User: How can a nanobody grip a site that offers mostly small side chains, glutamines and backbone groups, much of it in loops? The target is a CRISPR-associated protein from Saprospirales, possibly a single domain of it.

Target sequence: MLLNLTNHPSPRWSDKQLAAANDQFGGVQDLPFPNIPSGATTEEVDALAEEYLQKVTEAAPAAVLLQGEFTFVYALTARLQAQGVAVVVGTSERNVEERDGKKIVQFDFVQFRAYPSTSKQKAST

Starting nanobody (VHH): QLQLVESGGGLVQAGGSMRLSCAASRNIDDYVTGWHRQAPGKQRELVAKIIGDKLIYADSVKGRFTISRDNTKNTVYLQMNSLKVEDTAVYYCAALKQGGVKFYWGQGTQVTVSS

The predicted pose of the binder on its target:
């Protein structure tokens, strides 16, 4: 399954996004994105990333959908990729429509895109 | 393209043992390889994987299951001992090339554990 570690719970996803998660990863499970205090230090963010690595390991996912606060996302992505867990984002297109004189902005899911791996360059083989 | 073919599934009594095999169509040295399973009405979950020299197991199978790989045969194995009814699932072989973005799945093999 795909572990959804974002602020967008899977019951609110489009049918297209849910179908993509089922087809590519065999299902979806939610893990709420943690609050990252603006005053947190780099060391505190890194420790939180270690905590969430354990939570992800317990869920046993095929991949993690990871979007949110940049420093936490970076720290956790590095740890997950080192353990051979694919880390992805949901891509979307912004569409603007006018209805009854109002502009309506919609975001349509396109695909799950993997974060580029940095572990290739470490020659871990 | 990498193709994966599972074999060795079937019916087994609780407390029994079974060995699954996954034959890869090419060399898998640069792949993270492993096994996932999907029980009826549940999400597909990791069972075990190999990354480099590290073996990683789901908590539910630690001490009972052993993953191994024979690189000369491009084959990944899952030895399952002390099988429980809750181990009943379709077992999928999986591979991810290190640094790649494409996740490869086998078609799966049914494992049924009867009480």
């Amino acid at each position: 399954m795909l572990l959804n570690l974002t602020n967008h719970p899977s019951p609110r996803w489009s049918d297209k996004q849910l179908a993509a998660a089922n087809d590519q990863f065999g299902g979806v499970q939610d893990l709420p994105f943690p609050n990252i205090p603006s005053g947190a230090t780099t060391e505190e963010v890194d420790a939180l990333a270690e905590e969430y690595l354990q939570k992800v390991t317990e869920a046993a996912p095929a991949a993690v959908l990871l979007q949110g606060e940049f420093t936490f996302v970076y720290a956790l992505t590095a740890r997950l990729q080192a353990q051979g867990v694919a880390v992805v984002v949901g891509t979307s297109e912004r569409n603007v429509e006018e209805r009854d004189g109002k502009k309506i902005v919609q975001f349509d899911f396109v695909q799950f895109r993997a974060y580029p791996s940095t572990s290739k360059q470490k020659a871990s083989t | 393209q990498l193709q994966l073919v599972e074999s060795g599934g079937g019916l087994v009594q609780a407390g029994g043992s079974m060995r699954l095999s996954c034959a890869a169509s090419r060399n898998i040295d640069d792949y993270v390889t492993g096994w996932h399973r999907q029980a009826p009405g549940k999400q597909r979950e990791l069972v075990a994987k190999i990354i480099g020299d590290k073996l990683i197991y789901a908590d539910s199978v630690k001490g009972r299951f052993t993953i191994s790989r024979d690189n000369t045969k491009n084959t990944v194995y899952l030895q399952m001992n002390s099988l429980k009814v809750e181990d009943t699932a379709v077992y999928y072989c999986a591979a991810l090339k290190q640094g790649g973005v494409k996740f490869y799945w086998g078609q799966g093999t049914q494992v049924t554990v009867s009480s």

Model: Such a surface generally calls for a close fit in shape, plus hydrogen bonds to the main chain. All structures and outcomes here are computed predictions, not measurements. Each design is compared with the baseline, the best design so far. Numbering runs sequentially along each chain and follows no antibody scheme.

User: Should the binder mutation Q98R go into the affinity-maturation round?

Model: No; it is predicted to undermine binding severely. In CDR3, Q98 only grazes the target's K120, and with arginine the binder has no reliable placement. A longer, positive side chain may be unwelcome near that lysine.

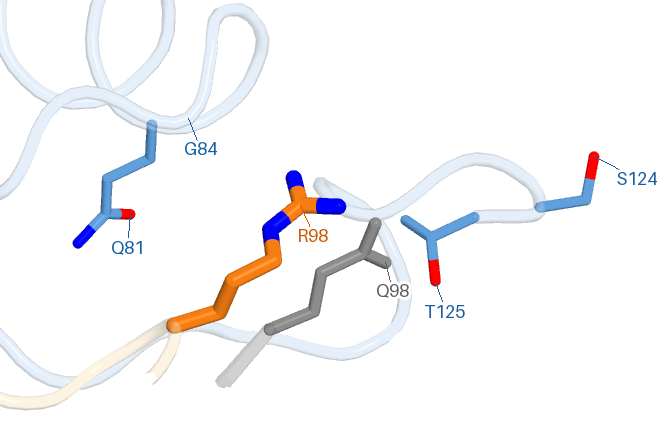
Q98R is shown with the old side chain gray, the new one orange, and target residues Q81, G84, S124 and T125 blue. Each close-up shows one of several predicted models, with close polar atoms joined by dashes; a bond that most other predictions lack is treated as absent in the text.

User: Is binding better after G99M, or not?

Model: Not. It's predicted to be far worse. G99, also in CDR3, brushes the target's S117, while the methionine variant has no convincing bound arrangement. The loop may need glycine's small size or its unusual backbone freedom.

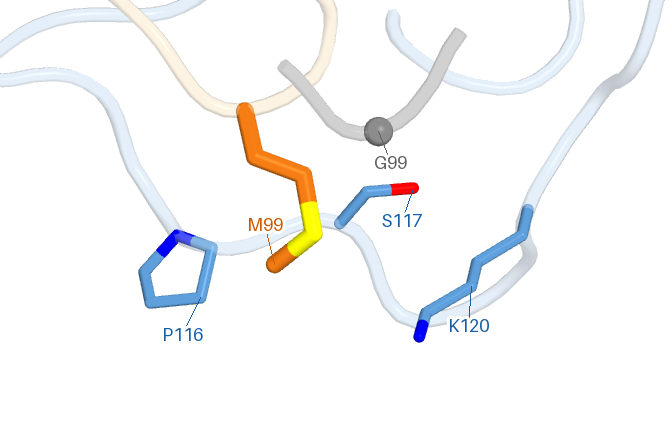
G99M is shown with target residues P116, S117 and K120.

User: What happens to binding in the G99D variant?

Model: It likely goes down. The light contact with the target's S117 gives way to an uncertain pose. Aspartate might seem a partner for the target's nearby K120, but any attraction apparently fails to repay the loss of glycine.

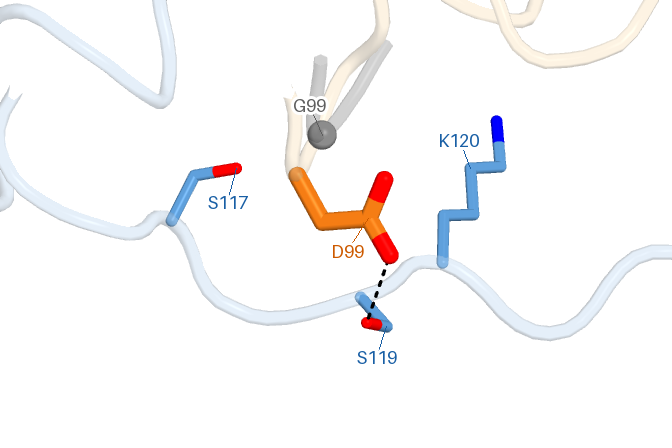
G99D is shown with target residues S117, S119 and K120.

User: Any binding penalty from V32N?

Model: Yes, a large predicted penalty. V32 in CDR1 rests against the target's G84, and the asparagine variant cannot be placed with confidence. A polar amide there may shed its water without finding hydrogen bonds in return.

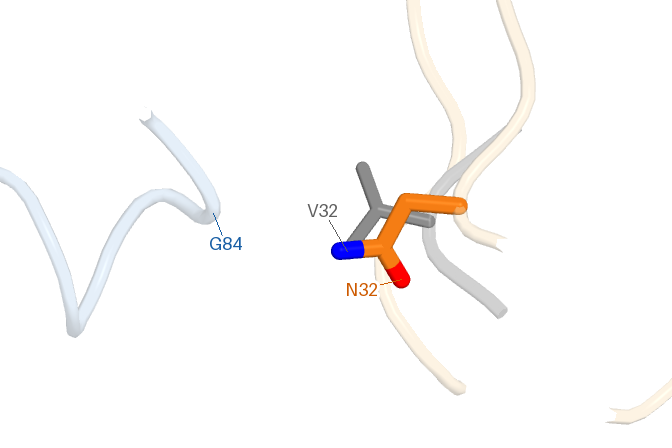
V32N is shown with target residue G84.

User: Should G99H go into the maturation round?

Model: No; it is expected to weaken binding. Where glycine skims the target's S117, histidine leaves the complex poorly defined. Its ring can form hydrogen bonds, but space or loop shape probably matters more.

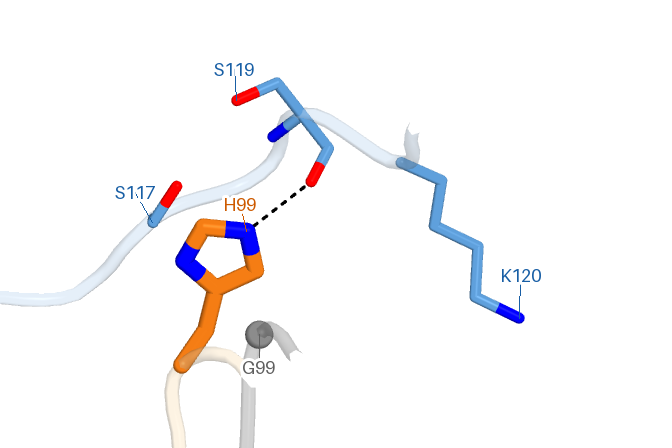
G99H is shown with target residues S117, S119 and K120.

User: Is binding better after G99Y?

Model: No, it's modelled as much worse. No dependable interface replaces the one in which glycine sits by the target's S117. With flexible, acidic and aromatic replacements all losing, the likely common cause is removing glycine.

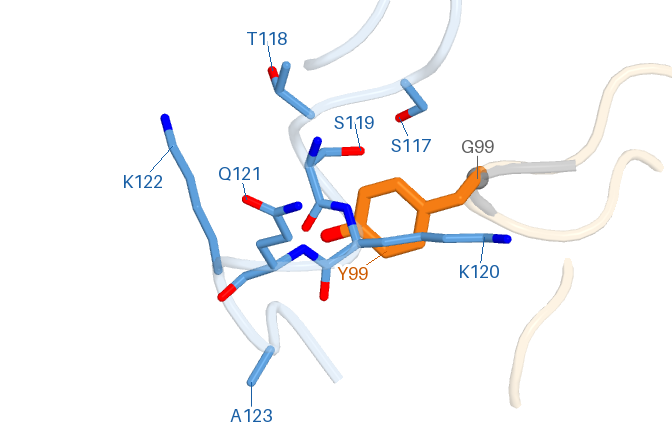
G99Y is laid onto the earlier design's pose, beside target residues S117 through A123.

User: What happens to binding with K49F?

Model: It is predicted to fall sharply. K49 in CDR2 hydrogen-bonds to the backbone of the target's Q83, and the variant has no trustworthy pose. Phenylalanine's side chain cannot donate that bond, which plausibly explains the loss.

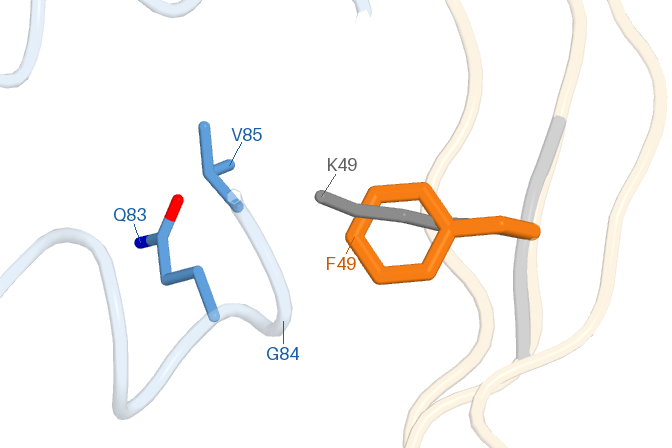
K49F is laid onto the earlier design's pose, beside target residues Q83, G84 and V85.

User: Any binding penalty from V101A?

Model: None; it's a predicted bonus, and this design becomes the baseline. Both valine and alanine at this CDR3 position lie against the target's A114, so the contacts don't explain the gain. Perhaps the smaller group lets the loop settle more comfortably.

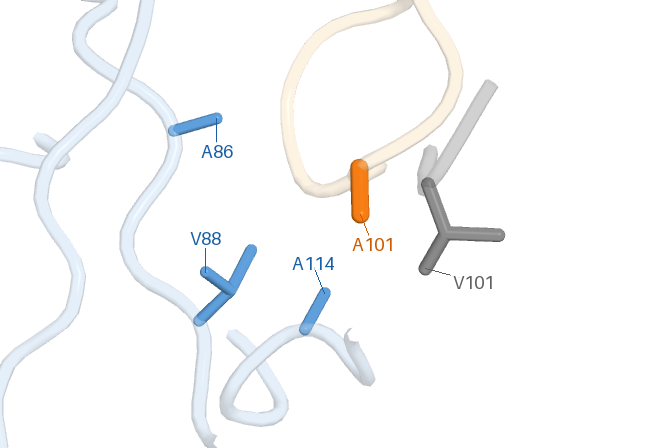
V101A is shown with target residues A86, V88 and A114.

User: Should G52R join it in the maturation round?

Model: No; it seems to undermine modelled binding badly. G52 in CDR2 has no consistent target contact in this baseline, yet arginine leaves the binder's position in doubt. Crowding or a distorted turn could be responsible.

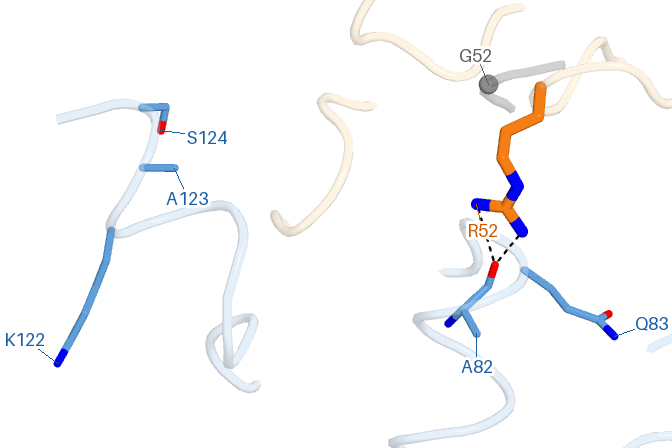
G52R is shown with target residues A82, Q83 and K122 through S124.

User: Is binding better after I51F, or not?

Model: Better, yes, by a large predicted margin. I51 in CDR2 touches the target's Q83 and G84, whereas phenylalanine also reaches A82 and Q121. Elsewhere, the binder's K49 and K54 gain hydrogen bonds to the target backbone at G84 and A82 respectively, and binder R69 meets target A123. The broad ring probably covers this patch better and helps seat its neighbours. The baseline is now I51F+V101A.

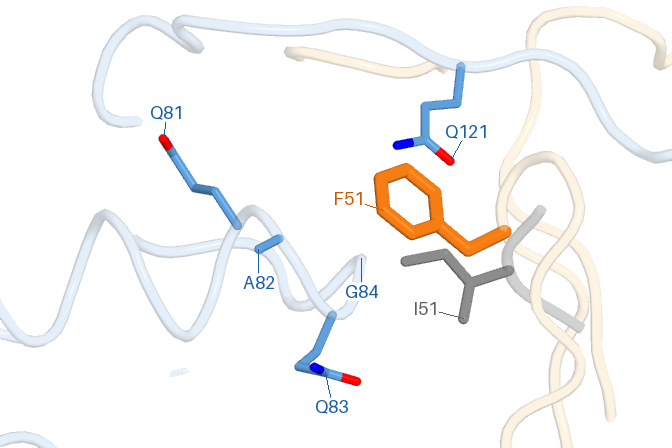
I51F is shown with target residues Q81 through G84 and Q121.

User: What happens to binding in the F51V variant?

Model: It is expected to go down. Of the ring's target contacts, valine keeps only G84. The binder also loses K54's bond to target A82, R69's contact with target A123 and Q98's with target K120. Being hydrophobic seems insufficient here without the reach.

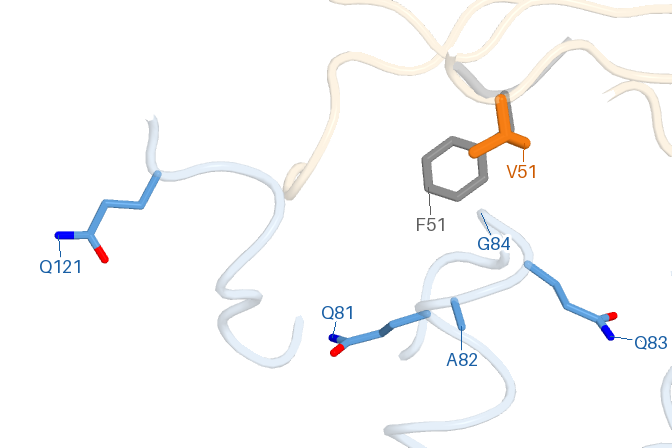
F51V is shown with target residues Q81 through G84 and Q121.

User: Any penalty from G99S?

Model: Yes, a heavy one in predicted binding. In this baseline G99 just brushes the target's A114, and serine yields no well-defined complex. That even so small a residue loses suggests a need for glycine's backbone angles.

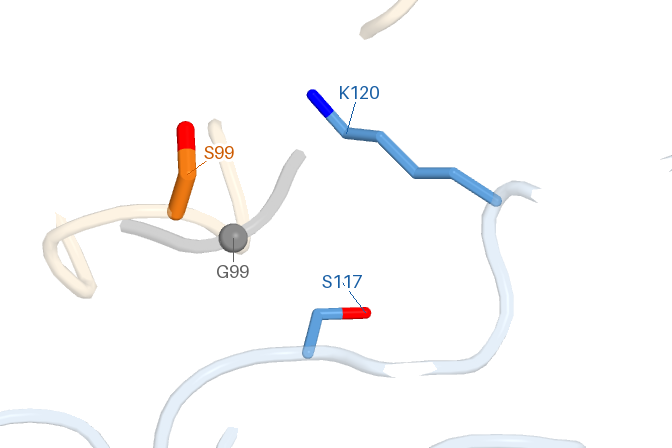
G99S is shown with target residues S117 and K120.

User: Should G52F go into the maturation round?

Model: No; computed binding is far poorer. G52 now makes backbone-to-backbone hydrogen bonds with the target's K122 and S124, and the variant has no secure placement. As with arginine, a bulky side chain may reshape the turn or block close approach.

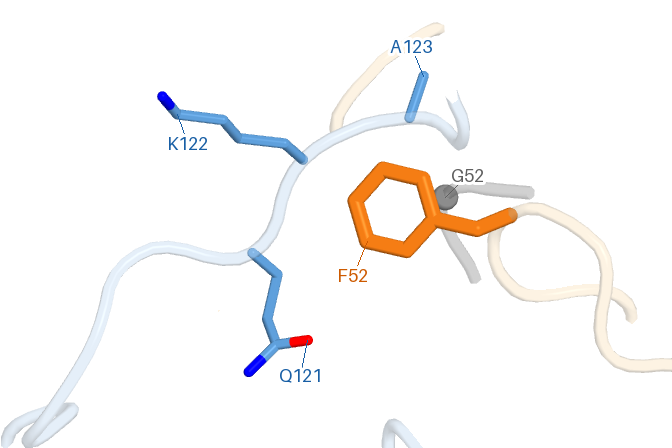
G52F is shown with target residues Q121, K122 and A123.

User: Is binding better after I56T, or not?

Model: Not. The prediction is much worse. I56 in CDR2 leans on the target's Q83, while threonine leaves the docking uncertain. Shorter and more polar, it probably covers the glutamine's methylene groups poorly.

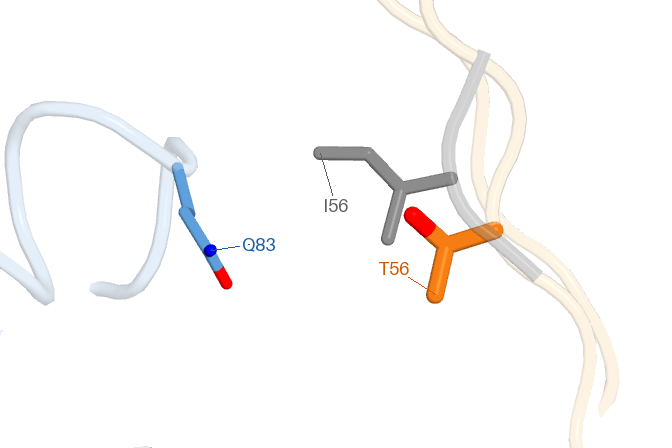
I56T is shown with target residue Q83.

User: What happens to binding with L96V?

Model: It is predicted to go up. L96 in CDR3 contacts the target's A86, whereas valine has no steady partner on the target. The binder's F103 gains contacts with target A63 and A86, although binder R69 loses target A123. Trimming the leucine may make room for the F103 ring. The baseline becomes I51F+L96V+V101A.

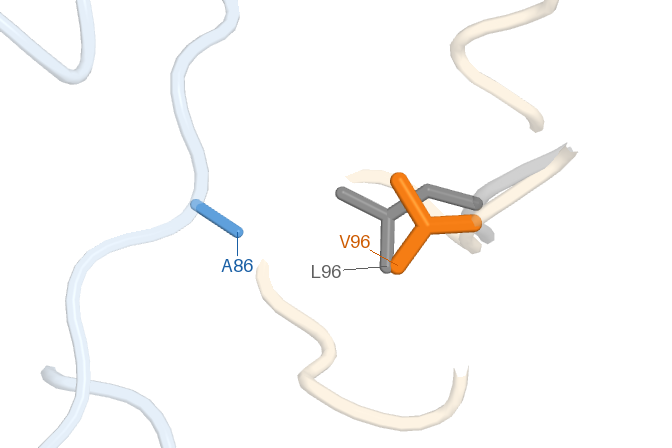
L96V is shown with target residue A86.

User: Any binding penalty from D29S?

Model: None predicted, and no bonus either, so the baseline keeps D29. This CDR1 aspartate grazes the target's Q121, and serine touches target A123 and S124 just as lightly. The binder's F103 loses target A63 at no evident cost. Position 29 appears peripheral.

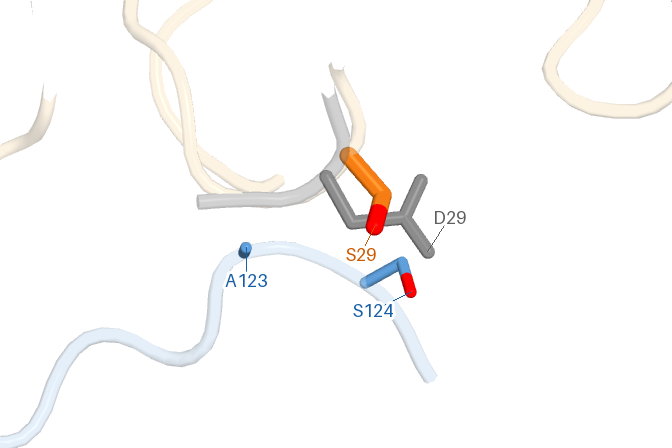
D29S is shown with target residues A123 and S124.

User: Should D53E go into the maturation round?

Model: Optional; predicted binding seems unaffected, and the baseline retains D53. Both acids hydrogen-bond from CDR2 to the target's S124, and glutamate also rests against it. The shared carboxylate presumably does the same job at either length.

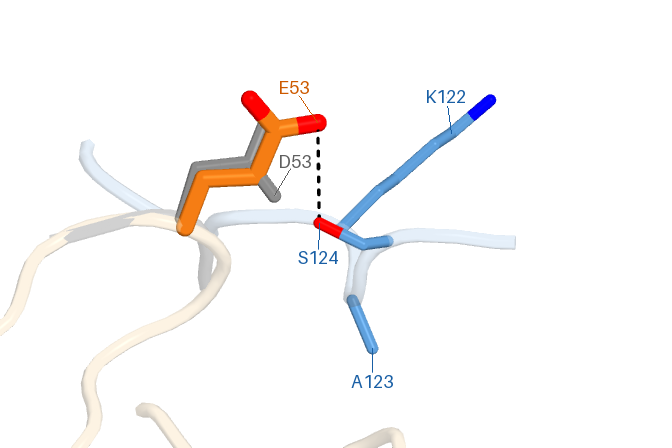
D53E is shown with target residues K122, A123 and S124.

User: Is binding better after A101I, or not?

Model: Not. It's computed to be worse. Isoleucine trades the target's A114 for its F25, V88, F112 and R113. Meanwhile binder D53 loses its bond to target S124, and binder F103 loses target A63. Since valine also trails alanine here, a branched side chain may shift the binder enough to outweigh any added local contact.

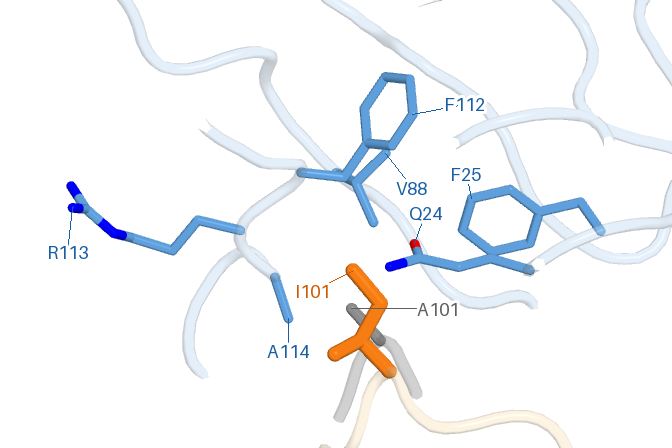
A101I is shown with target residues including F25, V88, F112, R113 and A114.

User: Which design ranks highest overall?

Model: I51F+L96V+V101A, which has a confidently modelled interface and is predicted to bind far better than the start.

Its sequence: QLQLVESGGGLVQAGGSMRLSCAASRNIDDYVTGWHRQAPGKQRELVAKIFGDKLIYADSVKGRFTISRDNTKNTVYLQMNSLKVEDTAVYYCAAVKQGGAKFYWGQGTQVTVSS

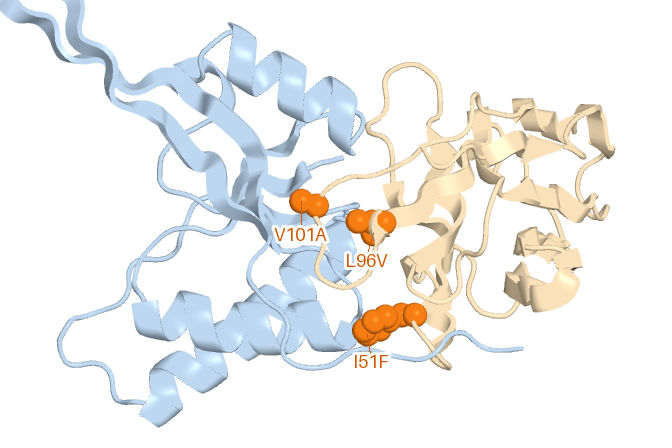
The whole final complex is shown with the target pale blue, the binder pale orange, and the I51F+L96V+V101A side chains as orange spheres.

User: What does this target want from a binder?

Model: In CDR2, the predictions favor an aromatic ring at 51 spanning the target's A82 to G84 and Q121, with hydrophobic I56 against target Q83. Lysines at 49 and 54 donate hydrogen bonds to that stretch of backbone, and either acid at 53 reaches target S124.

In CDR3, they favor compact residues, valine at 96 and alanine at 101, alongside F103, which covers the target's F25, A62, A63 and A86. The binder's Q98 hydrogen-bonds with target K120 and Q121.

The framework also carries the modelled interface, though no mutation tests it. Its H36 and W105 lie against target A62, while its Q43, R44, L46 and W105 bond to the target backbone at V28, M1, A60 and Q24 respectively.

The predictions disfavor replacing the binder's glycines at 52 and 99, putting asparagine at 32 or threonine at 56, and using phenylalanine at 49 or arginine at 98. Size is best judged position by position: avoid shrinking 51, and avoid enlarging 96 or 101.